Editing a nanobody against an HPt domain-containing protein from Cytophagales

Target sequence: MADKELIDLNQVRKIAYQDPDFTKEILNISIQEIPKITREIKTALEKKDSEASKQAVHKIKPTFYTLGSDHFGDLAKKVQDHLADGGELDSVIGEIEEIIAIEPVIIEEIKKKLTLLQGI

Starting nanobody (VHH), 118 residues: QVQLVESGGGLVQAGGSLRLSCAASGSDSSVFGIGWYRQAPGKERELVAAIGTRSSATYYADSVKGRFTISRDNAKNTVYLQMNSLKPEDTAVYYCAAESLFTDITYWGQGTQVTVSS

Predicted complex (target, then binder):
């Protein structure tokens, strides 16, 4: 069974006005921003800081949707909603760790998409 | 945070020209583009033109291609929309917007009226 791609270039193009240069712009900015937010998430989790964790996860959530990474967008939404409802941080550590772990994979996939767009 | 202030709207005869300005203050590294939208009475807001914040990427709606030109002056932190060969159907409130990676965050100006008379 084939897995869906982690990055949906058609979704990115939709956000980018169907323009290839804007598509590349979004991808380039994502490479810069995702690691920054992931470090915020790591720091918040290491400190067991529920409010900081909620805010950092809220921050990365729309980036996943912009990239068409809906599984991780939904995962971020689940974490955010749980913590906003006063839920325990310990009960969503696994989900937060999944979000942290996908960073290098997403970054590599973005670079592959950029290479493809520059070759076209 | 980004704040946007539009200026340059007014009344002009068909075939005339106007230049709109969008002065930006503040910063947000997730902003990828500055766009001009317009909204005529009873219609939905529509994207007219956009320019990238870091590149020379531009976008124009088909209805304005060849007539409108978007540009930016980084020293003044200002984006311009040069509108030539104006038609009565260009009449609208024109809004400047800063588009973010965070799709639930768009920064909007208050708008400037453009009226093109027959």
């Amino acid at each position: 069974m084939a897995d869906k791609e982690l990055i949906d270039l058609n979704q990115v193009r939709k956000i980018a006005y169907q323009d290839p240069d804007f598509t590349k712009e979004i991808l380039n900015i994502s490479i810069q921003e995702i690691p920054k937010i992931t470090r915020e998430i790591k720091t918040a989790l290491e400190k067991k800081d529920s409010e900081a964790s909620k805010q950092a996860v809220h921050k990365i959530k729309p980036t996943f949707y912009t990239l068409g990474s809906d599984h991780f967008g939904d995962l971020a939404k689940k974490v955010q909603d749980h913590l906003a409802d006063g839920g325990e941080l310990d009960s969503v550590i696994g989900e937060i760790e999944e979000i942290i772990a996908i960073e290098p994979v997403i970054i590599e996939e973005i670079k592959k998409k950029l290479t493809l767009l520059q070759g076209i | 945070q980004v704040q946007l202030v539009e200026s340059g709207g007014g009344l002009v005869q068909a075939g005339g020209s106007l230049r709109l300005s969008c002065a930006a203050s503040g910063s947000d590294s997730s902003v990828f583009g500055i766009g001009w939208y317009r909204q005529a009475p009873g219609k939905e807001r529509e994207l007219v033109a956009a320019i990238g914040t870091r590149s020379s990427a531009t976008y124009y709606a088909d209805s304005v291609k060849g007539r409108f030109t978007i540009s930016r002056d980084n020293a003044k932190n200002t984006v311009y929309l040069q509108m030539n060969s104006l038609k009565p159907e260009d009449t609208a409130v024109y809004y400047c917007a800063a588009e973010s990676l965070f799709t639930d965050i768009t920064y909007w100006g208050q708008g400037t009226q453009v009226t093109v008379s027959s």

The site was largely helical. On the target, Ile15, Phe22, Ile26, Ile29 and Ile37 offered hydrophobic surface beside the acidic Asp21, Glu25 and Glu33. A further helical stretch ran from His58 to Thr66, while Tyr17 and Asp19 lay in a loop. Numbering is sequential along each chain, without an antibody scheme.

In the starting binder, Phe32 of CDR1 lay against target Ile15, Tyr17, Phe22 and Ile26, and Ser29 hydrogen-bonded to target Glu33. CDR2 covered target Tyr17, Asp21 and Phe22 and hydrogen-bonded to Glu25. In CDR3, Leu101 met target Ile29 and Thr66, and Phe102 met target Ile37.

All structures here were computed, so every binding effect is a prediction rather than a measurement. Each mutant was made from, and compared with, the best design at that point, called the parent. All edits are to the binder.

1. Ser29Gln, Ser55Gly and Phe102Tyr, one edit in each CDR, gave a poorer predicted binder. The mutant could not be placed reliably on the target. Ser29 and Ser55 had hydrogen-bonded to target Glu33 and Glu25, and Phe102 had rested on target Ile37. Altering both donors while adding a hydroxyl near hydrophobic surface may have been too much, but the effects could not be separated.

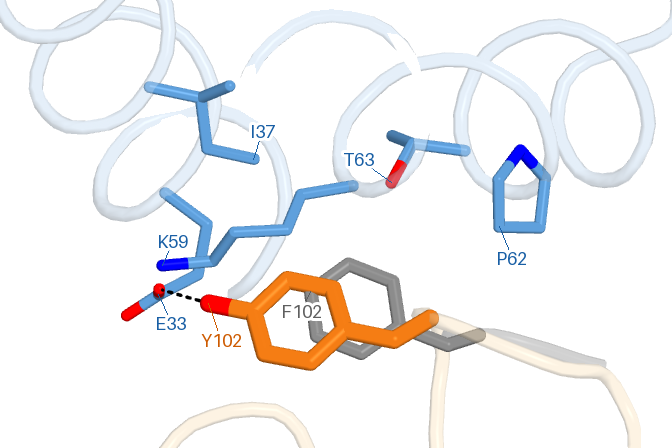
Phe102Tyr near target Ile37, Pro62 and Thr63, with the old side chain gray, the new one orange and target residues blue. In every panel, a dashed line is a polar contact in that particular model; the discussion ignores those that don't recur across predictions.

2. With Ser30Thr in CDR1, Ala57Gly in CDR2 and Thr103Ser in CDR3, predicted affinity increased. Thr30 settled against target Glu33, whereas the serine had only grazed target Ile29. Gly57 gave up the alanine's packing against target Asp21 and Phe22, and Ser103 remained peripheral. Nearby, binder Arg54 and Ser55 traded their hydrogen bonds to target Glu25 for an Arg54 salt bridge to it and a Ser55 contact with target Asp21. Removing the methyl at 57 may have let CDR2 reseat, though no edit was isolated. This mutant became the parent.

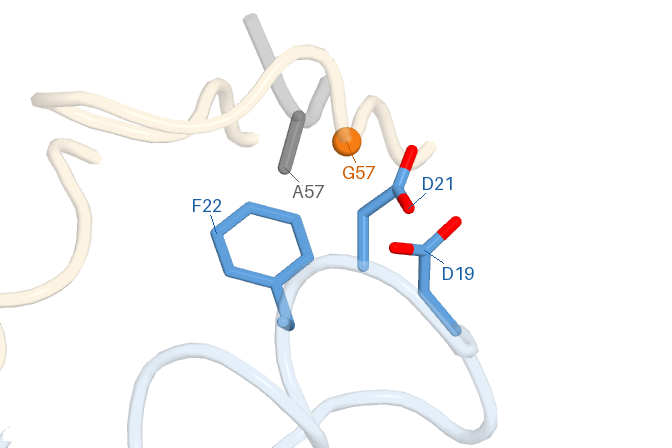
Ala57Gly beside target Asp19, Asp21 and Phe22.

3. Gly57Leu alone had a strongly negative predicted effect. The glycine had lightly touched target Asp19, Asp21 and Phe22, and with leucine there was no dependable model of the complex. CDR2 probably ran too close to the target here to admit a branched side chain.

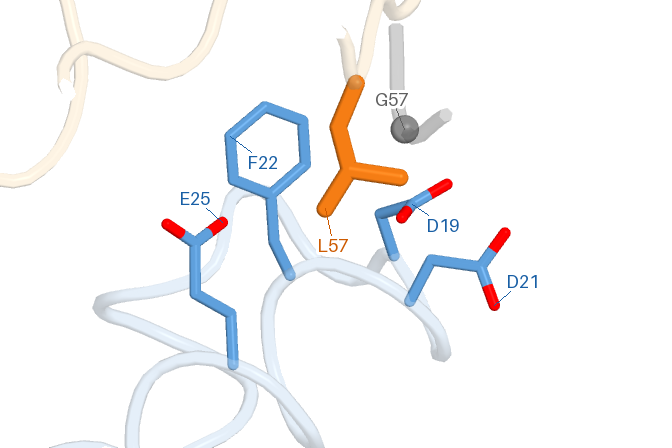
Gly57Leu with target Asp19, Asp21, Phe22 and Glu25.

4. The combination of Gly57Ala with Glu99Arg and Thr106Asp in CDR3 was inferior by the score. Ala57 regained its packing against target Asp21 and Phe22, and binder Arg54 its backbone hydrogen bond to target Glu25, while Ser55 left target Asp21. Arg99 hydrogen-bonded to target Tyr17 as the glutamate had, and position 106 stayed off the interface. Either the restored methyl or the charge changes could have been responsible.

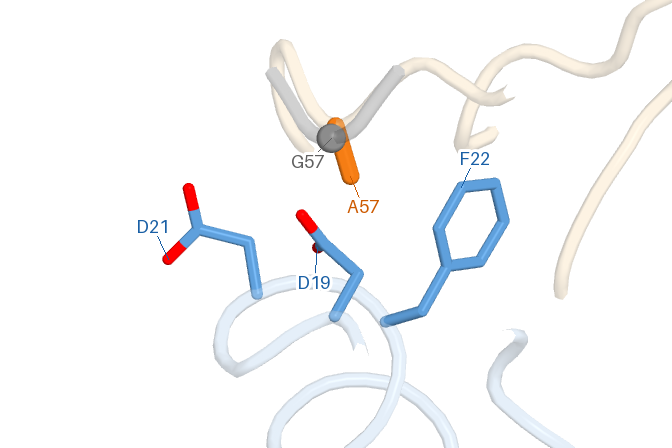
Gly57Ala next to target Asp19, Asp21 and Phe22.

5. Ser56Arg, in CDR2, was predicted to be helpful. Both serine and arginine merely brushed target Asp21, so no new contact explained the gain. A positive charge near this acidic patch may have helped at longer range. Arg56 was carried forward.

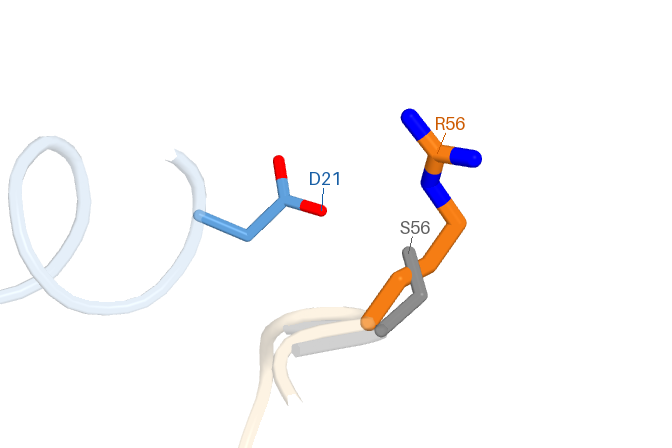
Ser56Arg and target Asp21.

6. Gly57Arg, Phe102Leu and Asp104Tyr together made a much poorer predicted binder. No convincing pose emerged. In the parent, Phe102 had lain against target Ile37 and Pro62, and Asp104 against that same proline. Bulk at 57 was a likely culprit given mutant 3, but shrinking one CDR3 contact and enlarging the other may also have hurt.

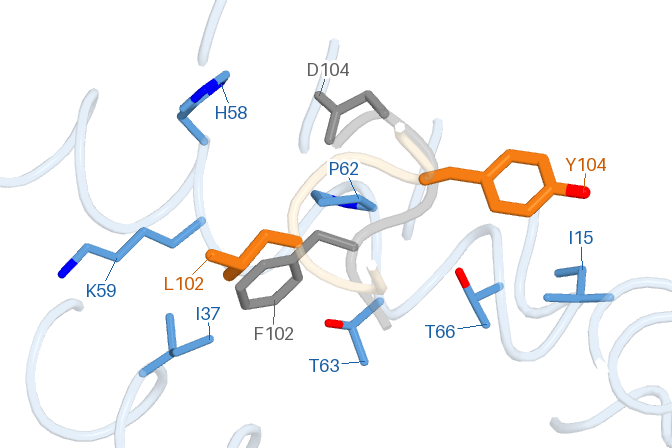
Phe102Leu and Asp104Tyr among target Ile37, Lys59, Pro62, Thr63 and Thr66.

7. On introducing Ser55Thr, Arg56Asp and Asp104Asn, predicted affinity decreased sharply. Thr55 hydrogen-bonded to target Glu25, as did binder Thr53, but Asp56 lost touch with target Asp21, which it would be expected to repel. In CDR3, Asn104 loosened from target Pro62, and Leu101 lost its contact with target Thr63 and its backbone hydrogen bond to target Thr66. The new hydrogen bonds apparently could not offset these changes.

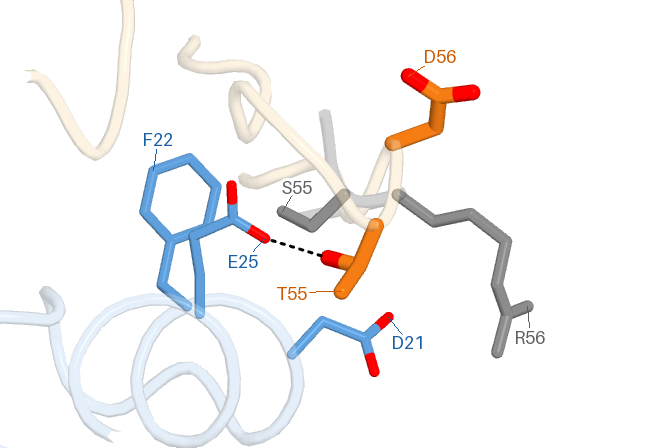
Ser55Thr and Arg56Asp facing target Asp21, Phe22 and Glu25.

8. Gly33Leu, in CDR1, was predicted to be harmful. The leucine lay against target Tyr17 and Phe22, where glycine had only skimmed the latter, but its neighbours shifted. Binder Phe32 lost target Phe22, and Leu101 left target Thr63 and Thr66 while gaining Ile26. Binder Phe102 picked up target Glu33. In this parent, the rearrangement seemed to cost more than the hydrophobic contact returned.

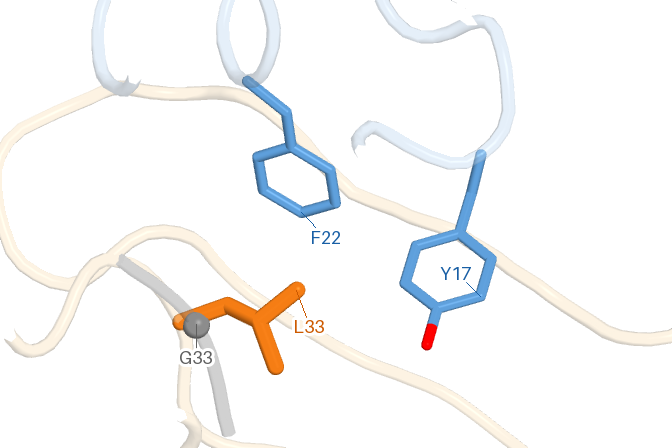
Gly33Leu with target Tyr17 and Phe22.

9. The CDR1 edit Val31Ile proved inferior by the score. Either side chain had only a glancing contact with target Ile29, and the one addition was binder Arg54 leaning on that residue. The contacts did not explain the decline.

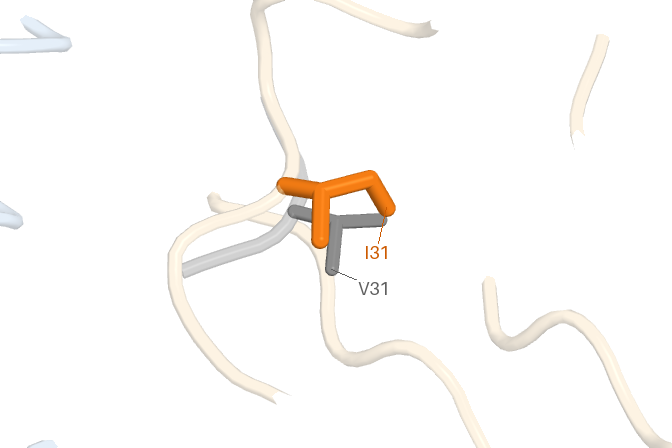
Val31Ile, with no target residue close enough to draw.

10. Ile105Thr, in CDR3, was predicted to be harmless but no improvement. Neither residue held a lasting contact with the target, which probably explains why a more polar side chain mattered so little. The parent kept its isoleucine.

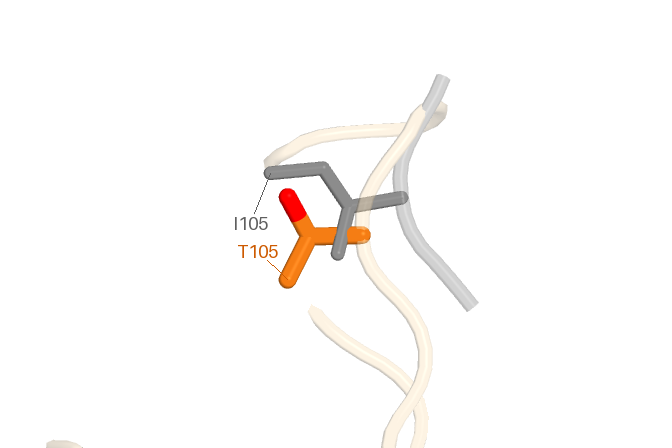
Ile105Thr, with no target residue within drawing range.

11. For Arg54Leu in CDR2, the predicted effect was large and negative. The salt bridge to target Glu25 disappeared. Leu54 lay against the glutamate instead, and binder residues 53 to 55 all made backbone hydrogen bonds to it. Since this was a single edit, it suggested that neutral hydrogen bonds were a poor substitute for a positive partner to that carboxylate.

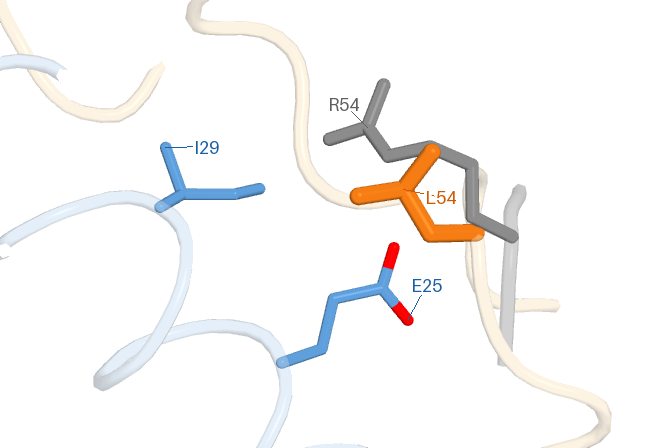
Arg54Leu beside target Glu25 and Ile29.

12. Arg56Gly, Thr58Ile and Ser103Thr left predicted affinity about the same. All three positions remained marginal: 56 by target Asp21, 58 in CDR2 by target Asp19 and Phe22, and 103 by target Pro62 and Thr66, with the threonine also brushing Ile15. Arg56 was thus dispensable in this combination, perhaps because another edit compensated. The parent was retained.

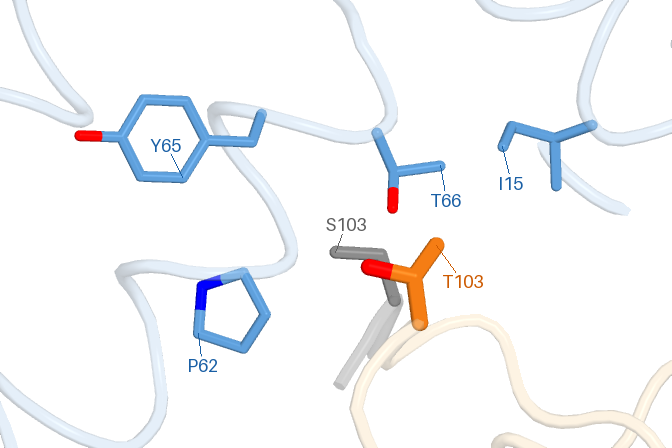
Ser103Thr near target Ile15, Pro62, Tyr65 and Thr66.

13. Ser103Asn yielded a poorer predicted binder. The asparagine kept a faint contact with target Pro62 but not Thr66, and binder Arg54 gained one with target Ile29. The amide may have fitted this edge less well than a small hydroxyl side chain, although such light contacts were weak evidence.

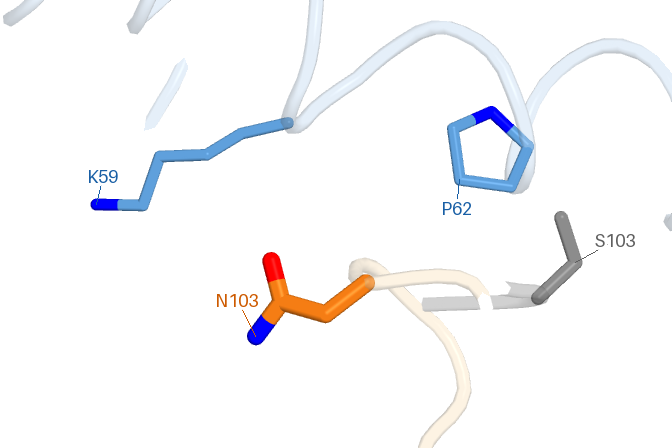
Ser103Asn with target Lys59 and Pro62, the old binder laid onto the new pose.

14. Gly57Ser was far inferior by the score. The serine pressed against target Asp21, binder Ser55 lost its contact there, and binder Arg54 lost the salt bridge to target Glu25 while gaining contact with Ile29. Even a small side chain at 57 appeared able to displace the loop and spoil an interaction three residues away.

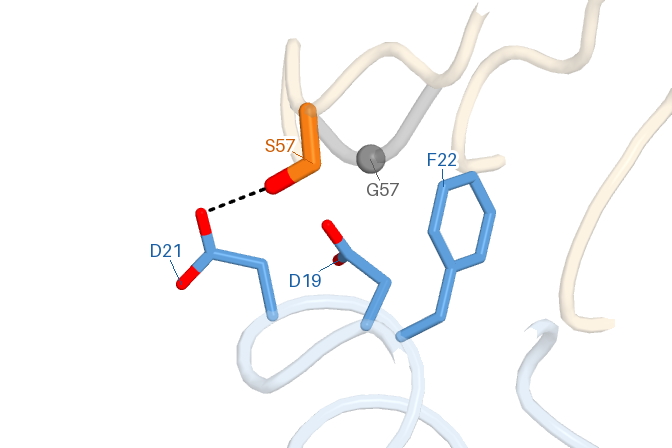
Gly57Ser with target Asp19, Asp21 and Phe22.

15. Three CDR2 edits, Ala50Gln, Arg56Val and Gly57Ser, were predicted to be very harmful. Gln50 met target Phe22 where alanine had met Tyr17, Val56 lost touch with the target, and framework Tyr37 of the binder gained a hydrogen bond to target Tyr17. Ser57 again sat on target Asp21, and the Arg54 salt bridge and Ser55 contact again vanished, as did the Leu101 contact with target Thr63. Given mutant 14, the serine could have accounted for much of the loss.

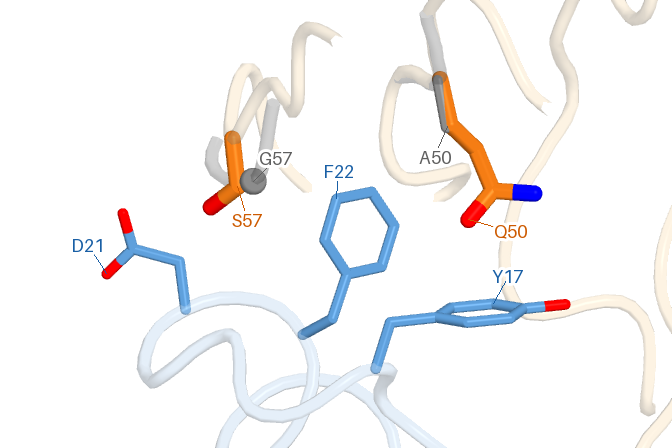
Gly57Ser and Ala50Gln by target Tyr17, Asp21 and Phe22, the old binder laid onto the new pose.

16. Gly33Leu, Thr58Ile and the CDR3 edit Ser100Arg produced a better predicted binder. Leu33 again lay against target Tyr17 and Phe22, and Leu101 again left target Thr63 and Thr66, while Phe102 left target Pro62. This time, however, binder Ala50 gained target Phe22, and Glu99 both hydrogen-bonded to and leaned on target Tyr17. Ile58 remained marginal and Arg100 made no persistent contact. Since Leu33 alone had been unfavourable, its partners seemed to matter, perhaps by adjusting the loops or the overall charge. All three edits passed into the new parent.

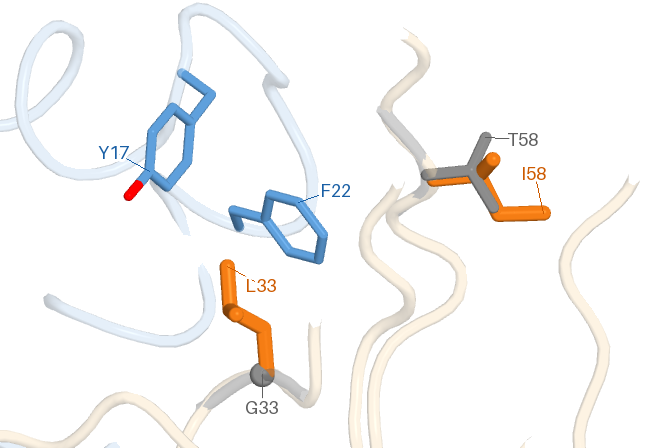
Gly33Leu and Thr58Ile with target Tyr17 and Phe22.

17. With Gly52Asp in CDR2, predicted affinity decreased greatly. The glycine had just reached target Phe22, and the mutant had no trustworthy pose. An aspartate would probably crowd that ring and bring negative charge close to target Asp21 and Glu25.

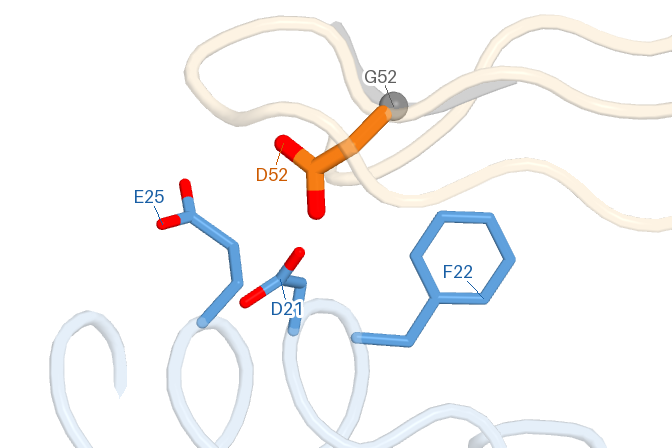
Gly52Asp among target Asp21, Phe22 and Glu25.

18. Phe32Glu, Arg54Lys and Leu101Met had a strongly negative predicted effect. The complex could not be modelled with confidence. In the parent, Phe32 and Leu101 had shared target Ile26, Leu101 had also covered target Ile29, and Arg54 had paired with target Glu25. A carboxylate on that hydrophobic patch was the most obvious suspect, though the two conservative edits were not tested separately.

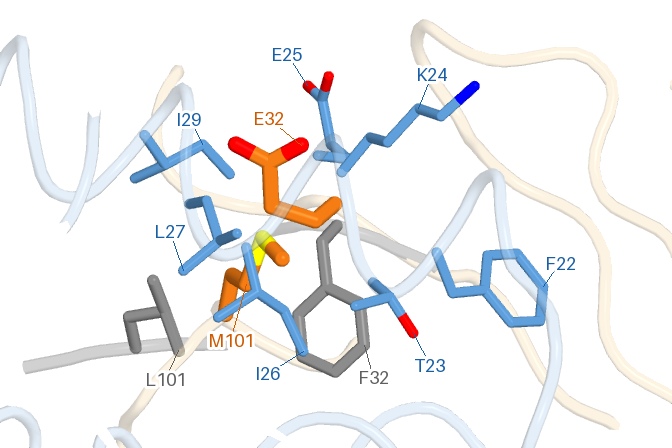
Leu101Met and Phe32Glu near target Phe22, Glu25, Ile26 and Ile29, the mutant laid onto the parent's pose.

19. Thr106Asp on its own was superior by the score. Neither residue engaged the target, and the only new contact was between binder Phe32 and target Glu25, so the cause was unclear and presumably indirect. The result hinted that the other edits had held back mutant 4, although that parent was different. Asp106 was kept.

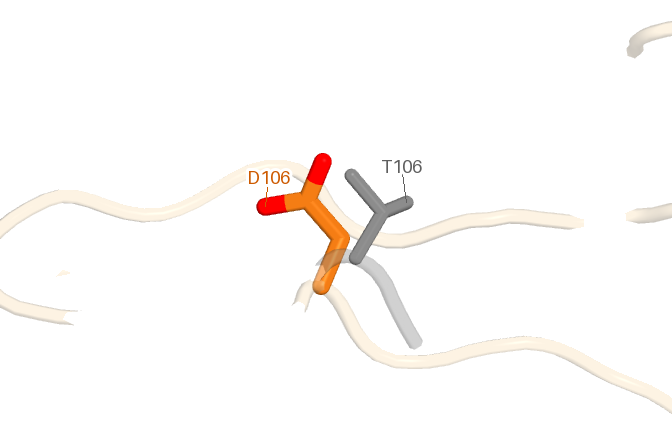
Thr106Asp, with no target residue near enough to show.

Mutant 19 was the best design overall and a far better predicted binder than the start, with a confidently modelled interface. It carried Ser30Thr, Gly33Leu, Ser56Arg, Ala57Gly, Thr58Ile, Ser100Arg, Thr103Ser and Thr106Asp.

Final sequence: QVQLVESGGGLVQAGGSLRLSCAASGSDSTVFLIGWYRQAPGKERELVAAIGTRSRGIYYADSVKGRFTISRDNAKNTVYLQMNSLKPEDTAVYYCAAERLFSDIDYWGQGTQVTVSS

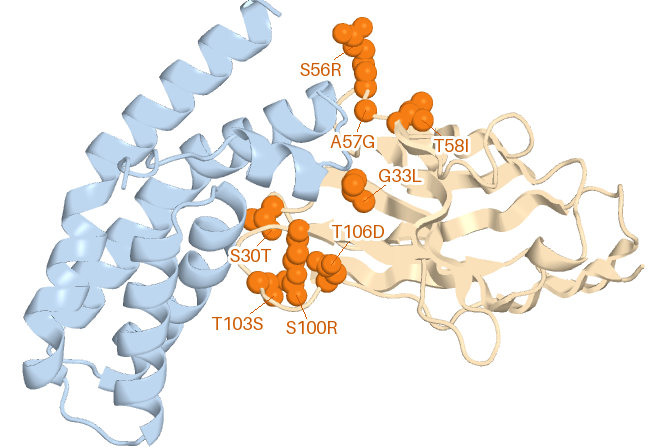
The final complex, with the target pale blue, the binder pale orange and side chains that differ from the start as orange spheres.

Taken together, the predictions favoured hydrophobic cover for the target's exposed rings and isoleucines. In the final model, binder Leu33, Leu47, Ala50 and Tyr59 enclosed target Tyr17 and Phe22, with binder Tyr37 and Glu99 hydrogen-bonding to the tyrosine, although Leu33 helped only alongside other edits. Binder Phe32 and Leu101 covered target Ile26, and Phe102 lay among target Ile34, Ile37, Lys59, Ile60 and Thr63.

Around these contacts, the predictions favoured complementary polar groups: above all binder Arg54 for target Glu25, and more loosely Arg56 near target Asp21. Binder Ser29 hydrogen-bonded to target Glu33, the backbone of Ile58 did so to target Asp19, and Asp104 formed a salt bridge with target Lys61. Glycine was preferred at binder positions 52 and 57, where CDR2 passed over target Phe22. The models argued against adding bulk at 57, losing the charge at 54, or placing acidic side chains at 52 and probably at 32 and 56. Extra hydrogen bonds or packing did not by themselves improve predicted binding when existing contacts were lost in exchange.